# Mutating a helical minibinder against a sigma-70 factor

The starting design was a 63-residue minibinder whose two helices, joined by a loop, lay against a largely helical surface of an RNA polymerase sigma-70 factor from Bacteroidota. All structures and binding effects described here were computed, and none was measured.

Target sequence: MKAYKELCHLFFHPLYRTAFAFIRSKESAEEIVSDVFIKLWQMRARIAEIDNLRVYLYTVTKNLSLKYITRQYKNPVTSLDAIPFEINVAFGTPEELCISADIVKRIQAAINELPPKCRIILQLVKEDGLRYKEVAAILHISELTVRNQLAIAVKKLGQSLPAYLQSSINNLRLAHK

Starting binder: MSERERERERERVRERLFRHLLRILMRIHKLLAPDPEADPEGYERSRRFYIRKAEELADIAAQ

On the binder's first helix, I24, L25, I28, L31 and L32 met mostly nonpolar target side chains, while R16, H20 and R27 made polar contacts. The loop's A33 hydrogen-bonded through its backbone to target K126. The second helix, from Y50 to A61, lay mainly along the target stretch from L165 to H176.

Each new design was made from, and compared with, the best one so far, called the template. Mutated positions always belong to the binder.

## Along the first helix

Carrying L to I at position 17, the binder was predicted to bind about as well as the template. Leucine had rested against target E96, whereas isoleucine leaned on target I99. One contact seemingly made up for the other, and the template stayed unchanged.

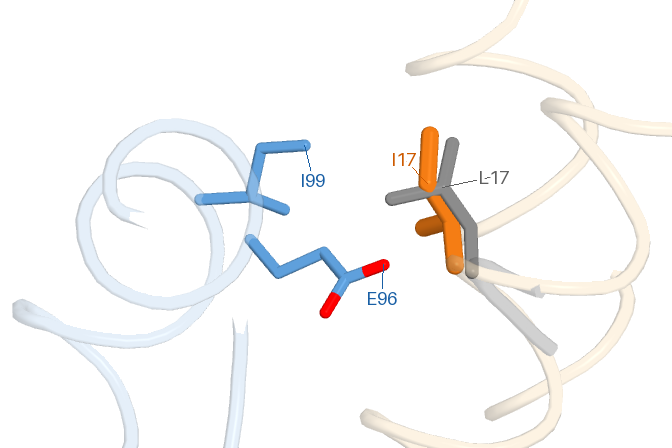
L to I at position 17 beside target E96 and I99, with the old side chain gray, the new one orange and target residues blue. Only one of the repeated predictions is pictured each time, with dashes for its possible hydrogen bonds; the text follows the consensus of the predictions, so the two can differ.

The binder was next modified by L to E at position 31, and its predicted affinity fell sharply. Leucine had nestled against target L122 and E127, but the variant could not be placed reliably. A negative charge was probably unwelcome beside both a hydrocarbon side chain and another glutamate. The mutation was dropped.

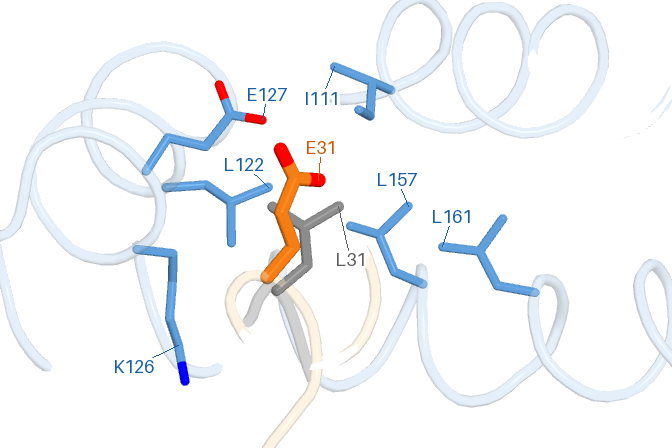
L to E at position 31, overlaid on the template's pose, with target residues including L122, K126 and E127.

Modeling suggested that, upon R to N at position 27, the binder retained its affinity. Arginine's salt bridge to target E127 gave way to asparagine touching target I87, and binder L31 reached target I111. The bridge appeared dispensable, or at least replaceable, but the template was kept.

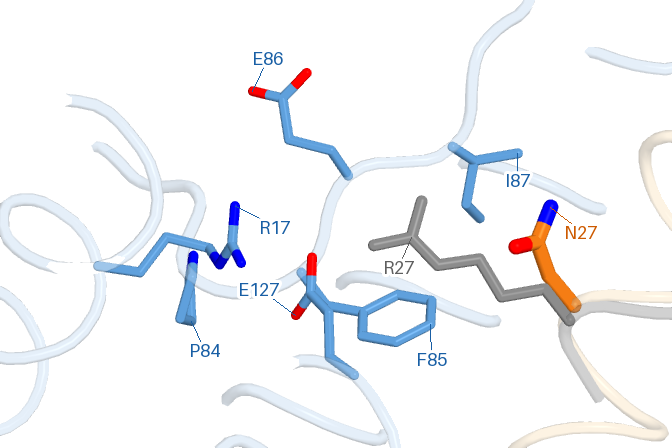
R to N at position 27, with target residues including E86, I87 and E127.

Predicted binding after L to R at position 31 was far weaker. Arginine might in principle have paired with target E127, yet no dependable pose emerged. Since both charges had fared badly, the site likely needed leucine's nonpolar fit against target L122, and leucine stayed.

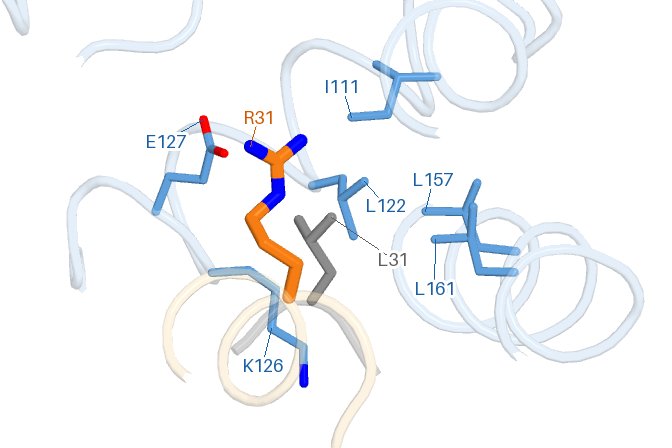
L to R at position 31, overlaid on the template's pose, with target residues including L122, K126 and E127.

With L to R at position 17 and I to W at position 28, the binder's modeled grip loosened. R17 turned the contact with target E96 into a salt bridge, and W28 extended beyond target I107 to L161 and L165. However, binder I24 lost target I87, and binder E56 lost target I169. The bulky ring may have disturbed the fit, though neither mutation was tested alone. Both were discarded.

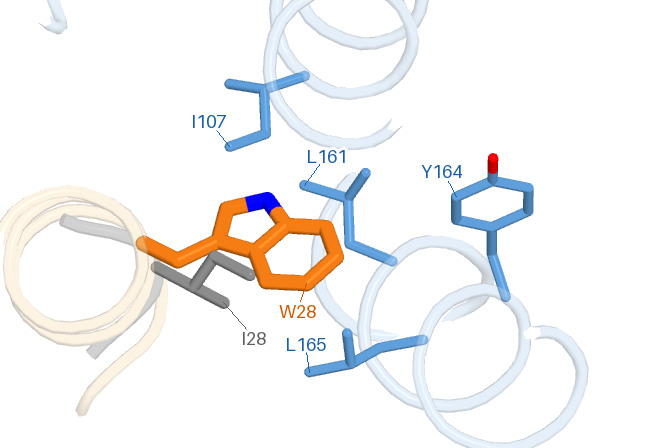
I to W at position 28, with target I107, L161, Y164 and L165.

## The second helix and the edges of the interface

Introduced into the binder, K to P at position 53 severely compromised predicted affinity and left its placement uncertain. Lysine had laid its hydrocarbon stem along target L165 and I169 and hydrogen-bonded to target Q166. Proline offers neither that reach nor the backbone NH a helix relies on, so it may have harmed both contacts and fold. Lysine was retained.

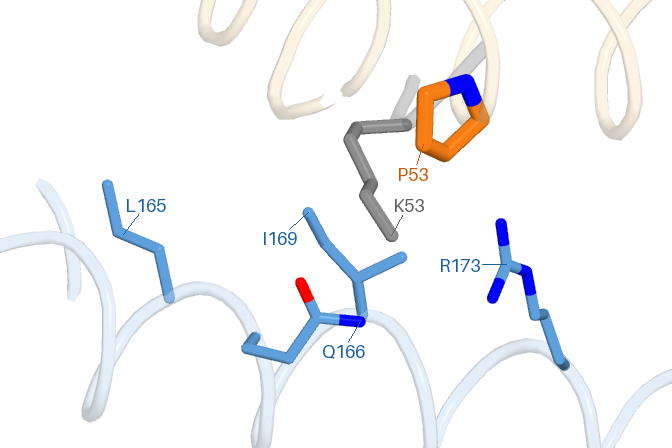
K to P at position 53, with target L165, Q166, I169 and R173.

Carrying L to M at position 17 and E to D at position 37, the binder was expected to bind no differently from the template. Methionine kept target E96 and added I99, while binder R27 gained a hydrogen bond to the backbone of target E86. Loop position 37 had no lasting target contact with either acid. The added contacts brought no evident benefit, and the pair was not adopted.

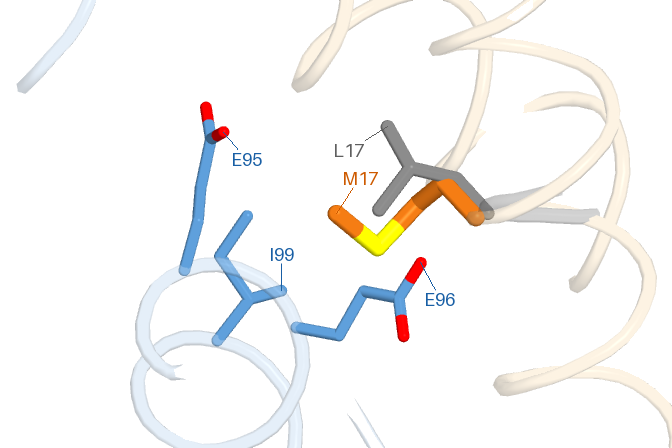
L to M at position 17, with target E95, E96 and I99.

Another design combined I to F at position 28 with L to V at position 31, and computed affinity dropped steeply. The original residues had met target I107, L122 and E127, whereas the variant had no trustworthy pose. Phenylalanine may have crowded its site, or valine may have fallen short of L122. Their effects could not be separated, and neither was kept.

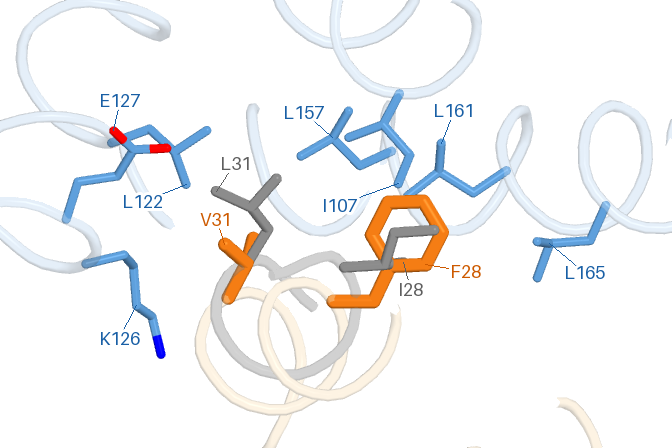
I to F at position 28 and L to V at position 31, with target residues including I107, L122 and E127.

Modeling indicated that, upon E to S at position 56, the binder lost affinity. Glutamate had lain against target I169 and R173, forming a salt bridge with the latter. Short, uncharged serine only grazed them, and binder I24 also lost target I87. Reduced reach and the missing charge plausibly explained the decline, and glutamate stayed.

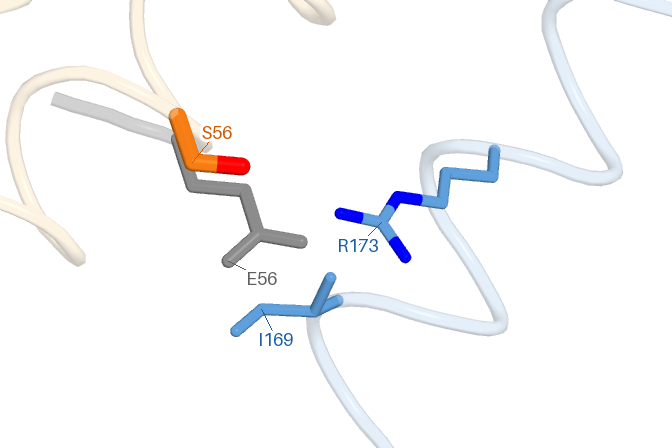
E to S at position 56, with target I169 and R173.

Binding after E to L at position 37 was predicted to be about the same. Neither residue engaged the target consistently, which probably explained why even swapping a charge for a hydrophobic group mattered little. The template remained as it was.

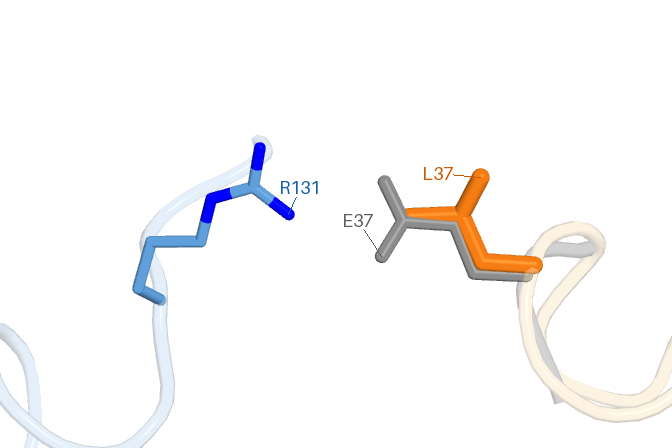
E to L at position 37, with target R131.

## Around target I99 to V104

With L to M at position 17 and L to H at position 21, the predicted grip tightened. L21 had only brushed target I99 and I103, whereas H21 settled against I99. M17 made no persistent contact, binder R16 lost its salt bridge to target E96, and binder E56 slipped off target I169. The earlier neutral design containing M17 hinted that histidine mattered, but H21 was never tested alone, and the contacts did not clearly explain the gain. This design became the template.

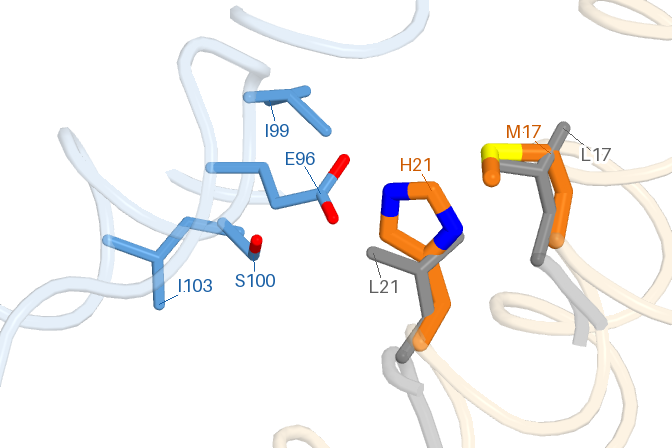
L to M at position 17 and L to H at position 21, with target E96, I99, S100 and I103.

Introduced into this template, I to V at position 24 improved predicted affinity. Here isoleucine had rested on target S100, while valine, one carbon smaller, met target I103 and V104. Trimming the side chain apparently let it sit against better-matched, nonpolar partners. V24 joined the template.

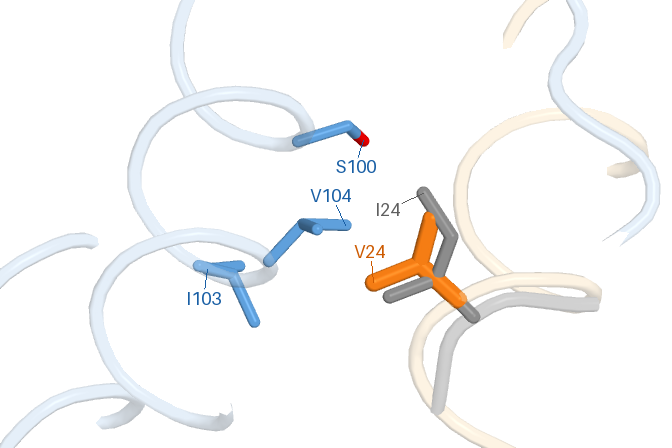
I to V at position 24, with target S100, I103 and V104.

## Facing the target's C-terminal helices

Carrying L to M at position 32, the binder was probably weaker than the template, according to the prediction. Methionine kept leucine's contacts with target L157, G158 and P162 and added L161. Farther off, however, binder H20 lost its hydrogen bond to target S100, and V24 moved from target I103 toward S100. The longer side chain may have nudged the whole helix, and leucine was kept.

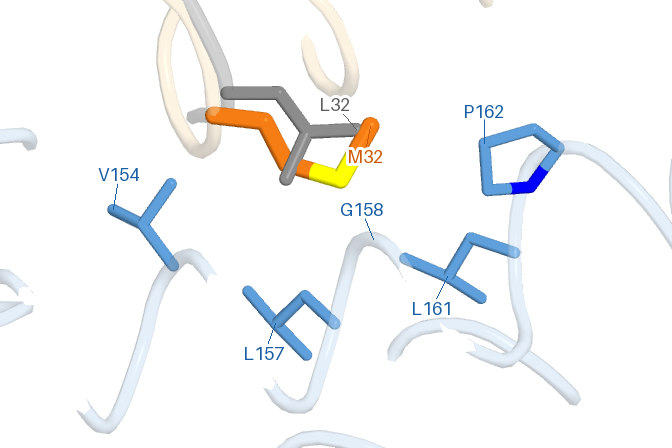
L to M at position 32, with target V154, L157, G158, L161 and P162.

The binder was then altered by E to D at position 56, and its modeled affinity fell. Aspartate preserved the salt bridge to target R173 and also touched target I169. Despite some new contacts elsewhere, binder H20 left target S100 and V24 left target I103. Holding the bridge with a shorter arm may have pulled the binder out of position. Together with the serine design, this suggested that length mattered, and E56 stayed.

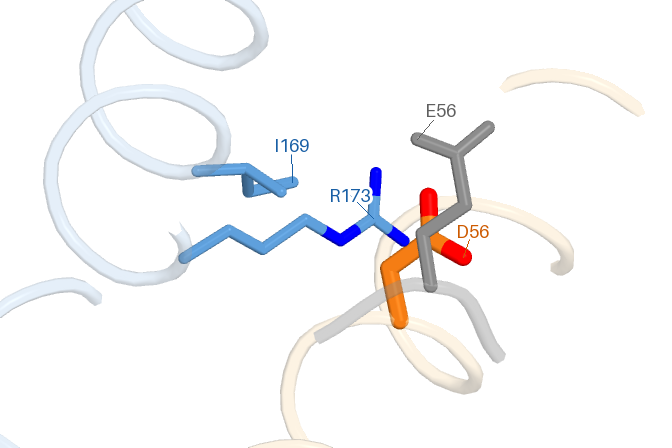
E to D at position 56, with target I169 and R173.

Modeling suggested that, upon R to M at position 23 and L to F at position 32, the binder lost much of its affinity. R23 had made no stable contact, and M23 merely skimmed target A90. F32 gave up target P162 but reached V154, L161 and I169. The binder shifted, with I28 losing target L161 and both Y50 and K53 losing target L165. Wedging by the ring would fit the methionine result at position 32, although M23 could also have contributed. Neither was carried forward.

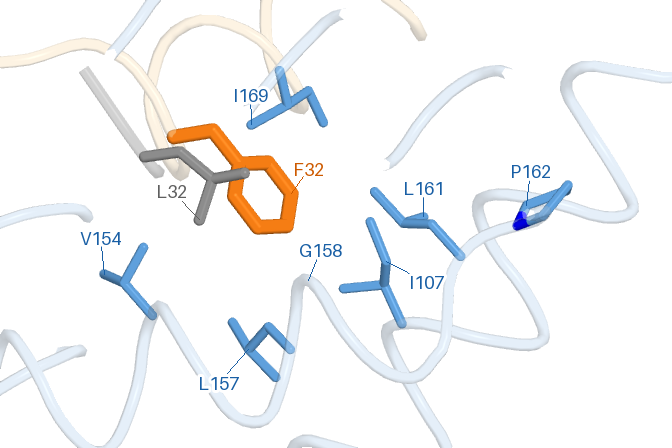
L to F at position 32, with target residues including V154, L157, G158, L161 and I169.

## Near target K126, E127 and I99

Predicted binding after R to Y at position 27 was stronger. In this template, arginine had touched target I87 and hydrogen-bonded to the backbone of target N88. Tyrosine lay against target V89, F91, I107 and E127 and hydrogen-bonded to E127, while binder V24 gained target F91. A broad ring with a polar tip seemed to suit this mixed surface, supplying packing that the small asparagine could not. Y27 entered the template.

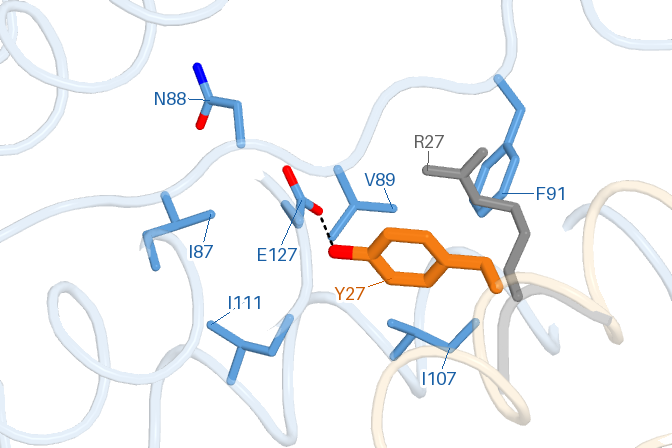
R to Y at position 27, with target residues including V89, F91, I107 and E127.

With A to G at position 33, the modeled grip loosened greatly. The backbone hydrogen bond to target K126 survived, but the binder changed position. Although M17 and H20 picked up target E96, Y27 lost target F91 and I107, and L31 lost target L122. Glycine's flexibility may have unsettled the loop and the adjoining helix. Alanine was retained.

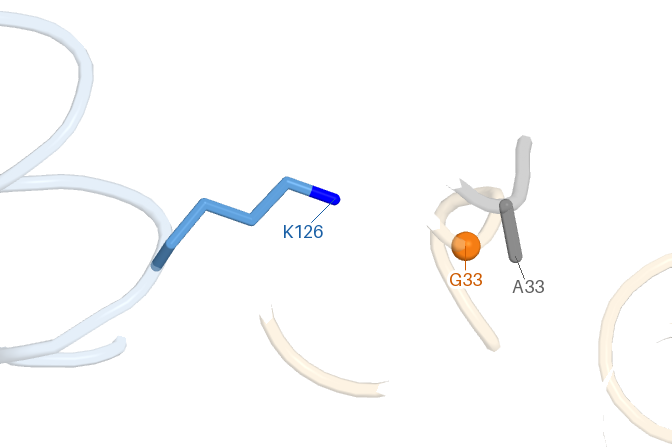
A to G at position 33, with target K126.

Introduced together, H to F at position 21 and L to E at position 57 greatly reduced predicted affinity. H21 had only lightly touched target L97, I99 and S100 in this template, and F21 rested on I99. E57 traded leucine's packing against target I99 and I169 for a hydrogen bond to target Y164. The binder moved, pulling V24 off target I103 and V104, and Y27 off target I107. Charge in a nonpolar site was a plausible cause, but phenylalanine's role was unresolved. Both mutations were dropped.

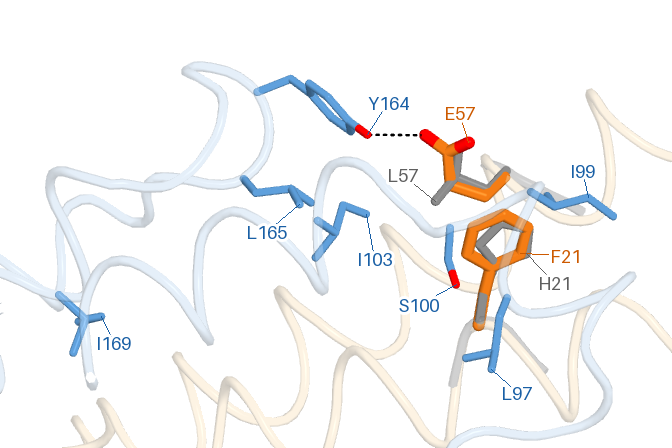
H to F at position 21 and L to E at position 57, with target residues including I99, Y164 and I169.

## The interface as a whole

The best design carried M17, H21, V24 and Y27. It had a confidently modeled interface and was predicted to bind far better than the starting design.

Final binder: MSERERERERERVRERMFRHHLRVLMYIHKLLAPDPEADPEGYERSRRFYIRKAEELADIAAQ

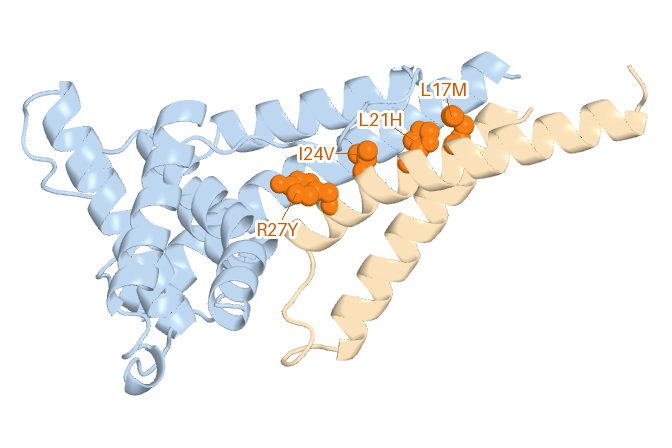
The final complex, with the target pale blue, the binder pale orange and side chains that differ from the start as orange spheres.

For this target, the predictions favored a closely fitted nonpolar core on the binder's first helix: a small valine at 24 against target F91, I103 and V104, isoleucine at 28 against I107 and L161, and leucines at 31 and 32 around L122, L157 and P162. Position 27 did best with tyrosine, which combined ring packing with a hydrogen bond to target E127. M17 and H21 were favored as a pair, while position 37 tolerated both substitutions tried.

On the second helix, the models favored K53 along target L165, Q166 and I169, a full-length glutamate at 56 for target R173, and leucine at 57 against target I99 and I169. Binder H20, L25, Y50 and I60 also contributed contacts but were never mutated.

The predictions argued against charge at 31, proline at 53, glycine at 33, shorter residues at 56 and methionine at 32. Large rings at 28 or 32 and an acid at 57 were also suspect, though tested only in pairs. Extra contacts at a mutated position often came with losses elsewhere, so the favored side chains were those that appeared to keep both helices seated on the target.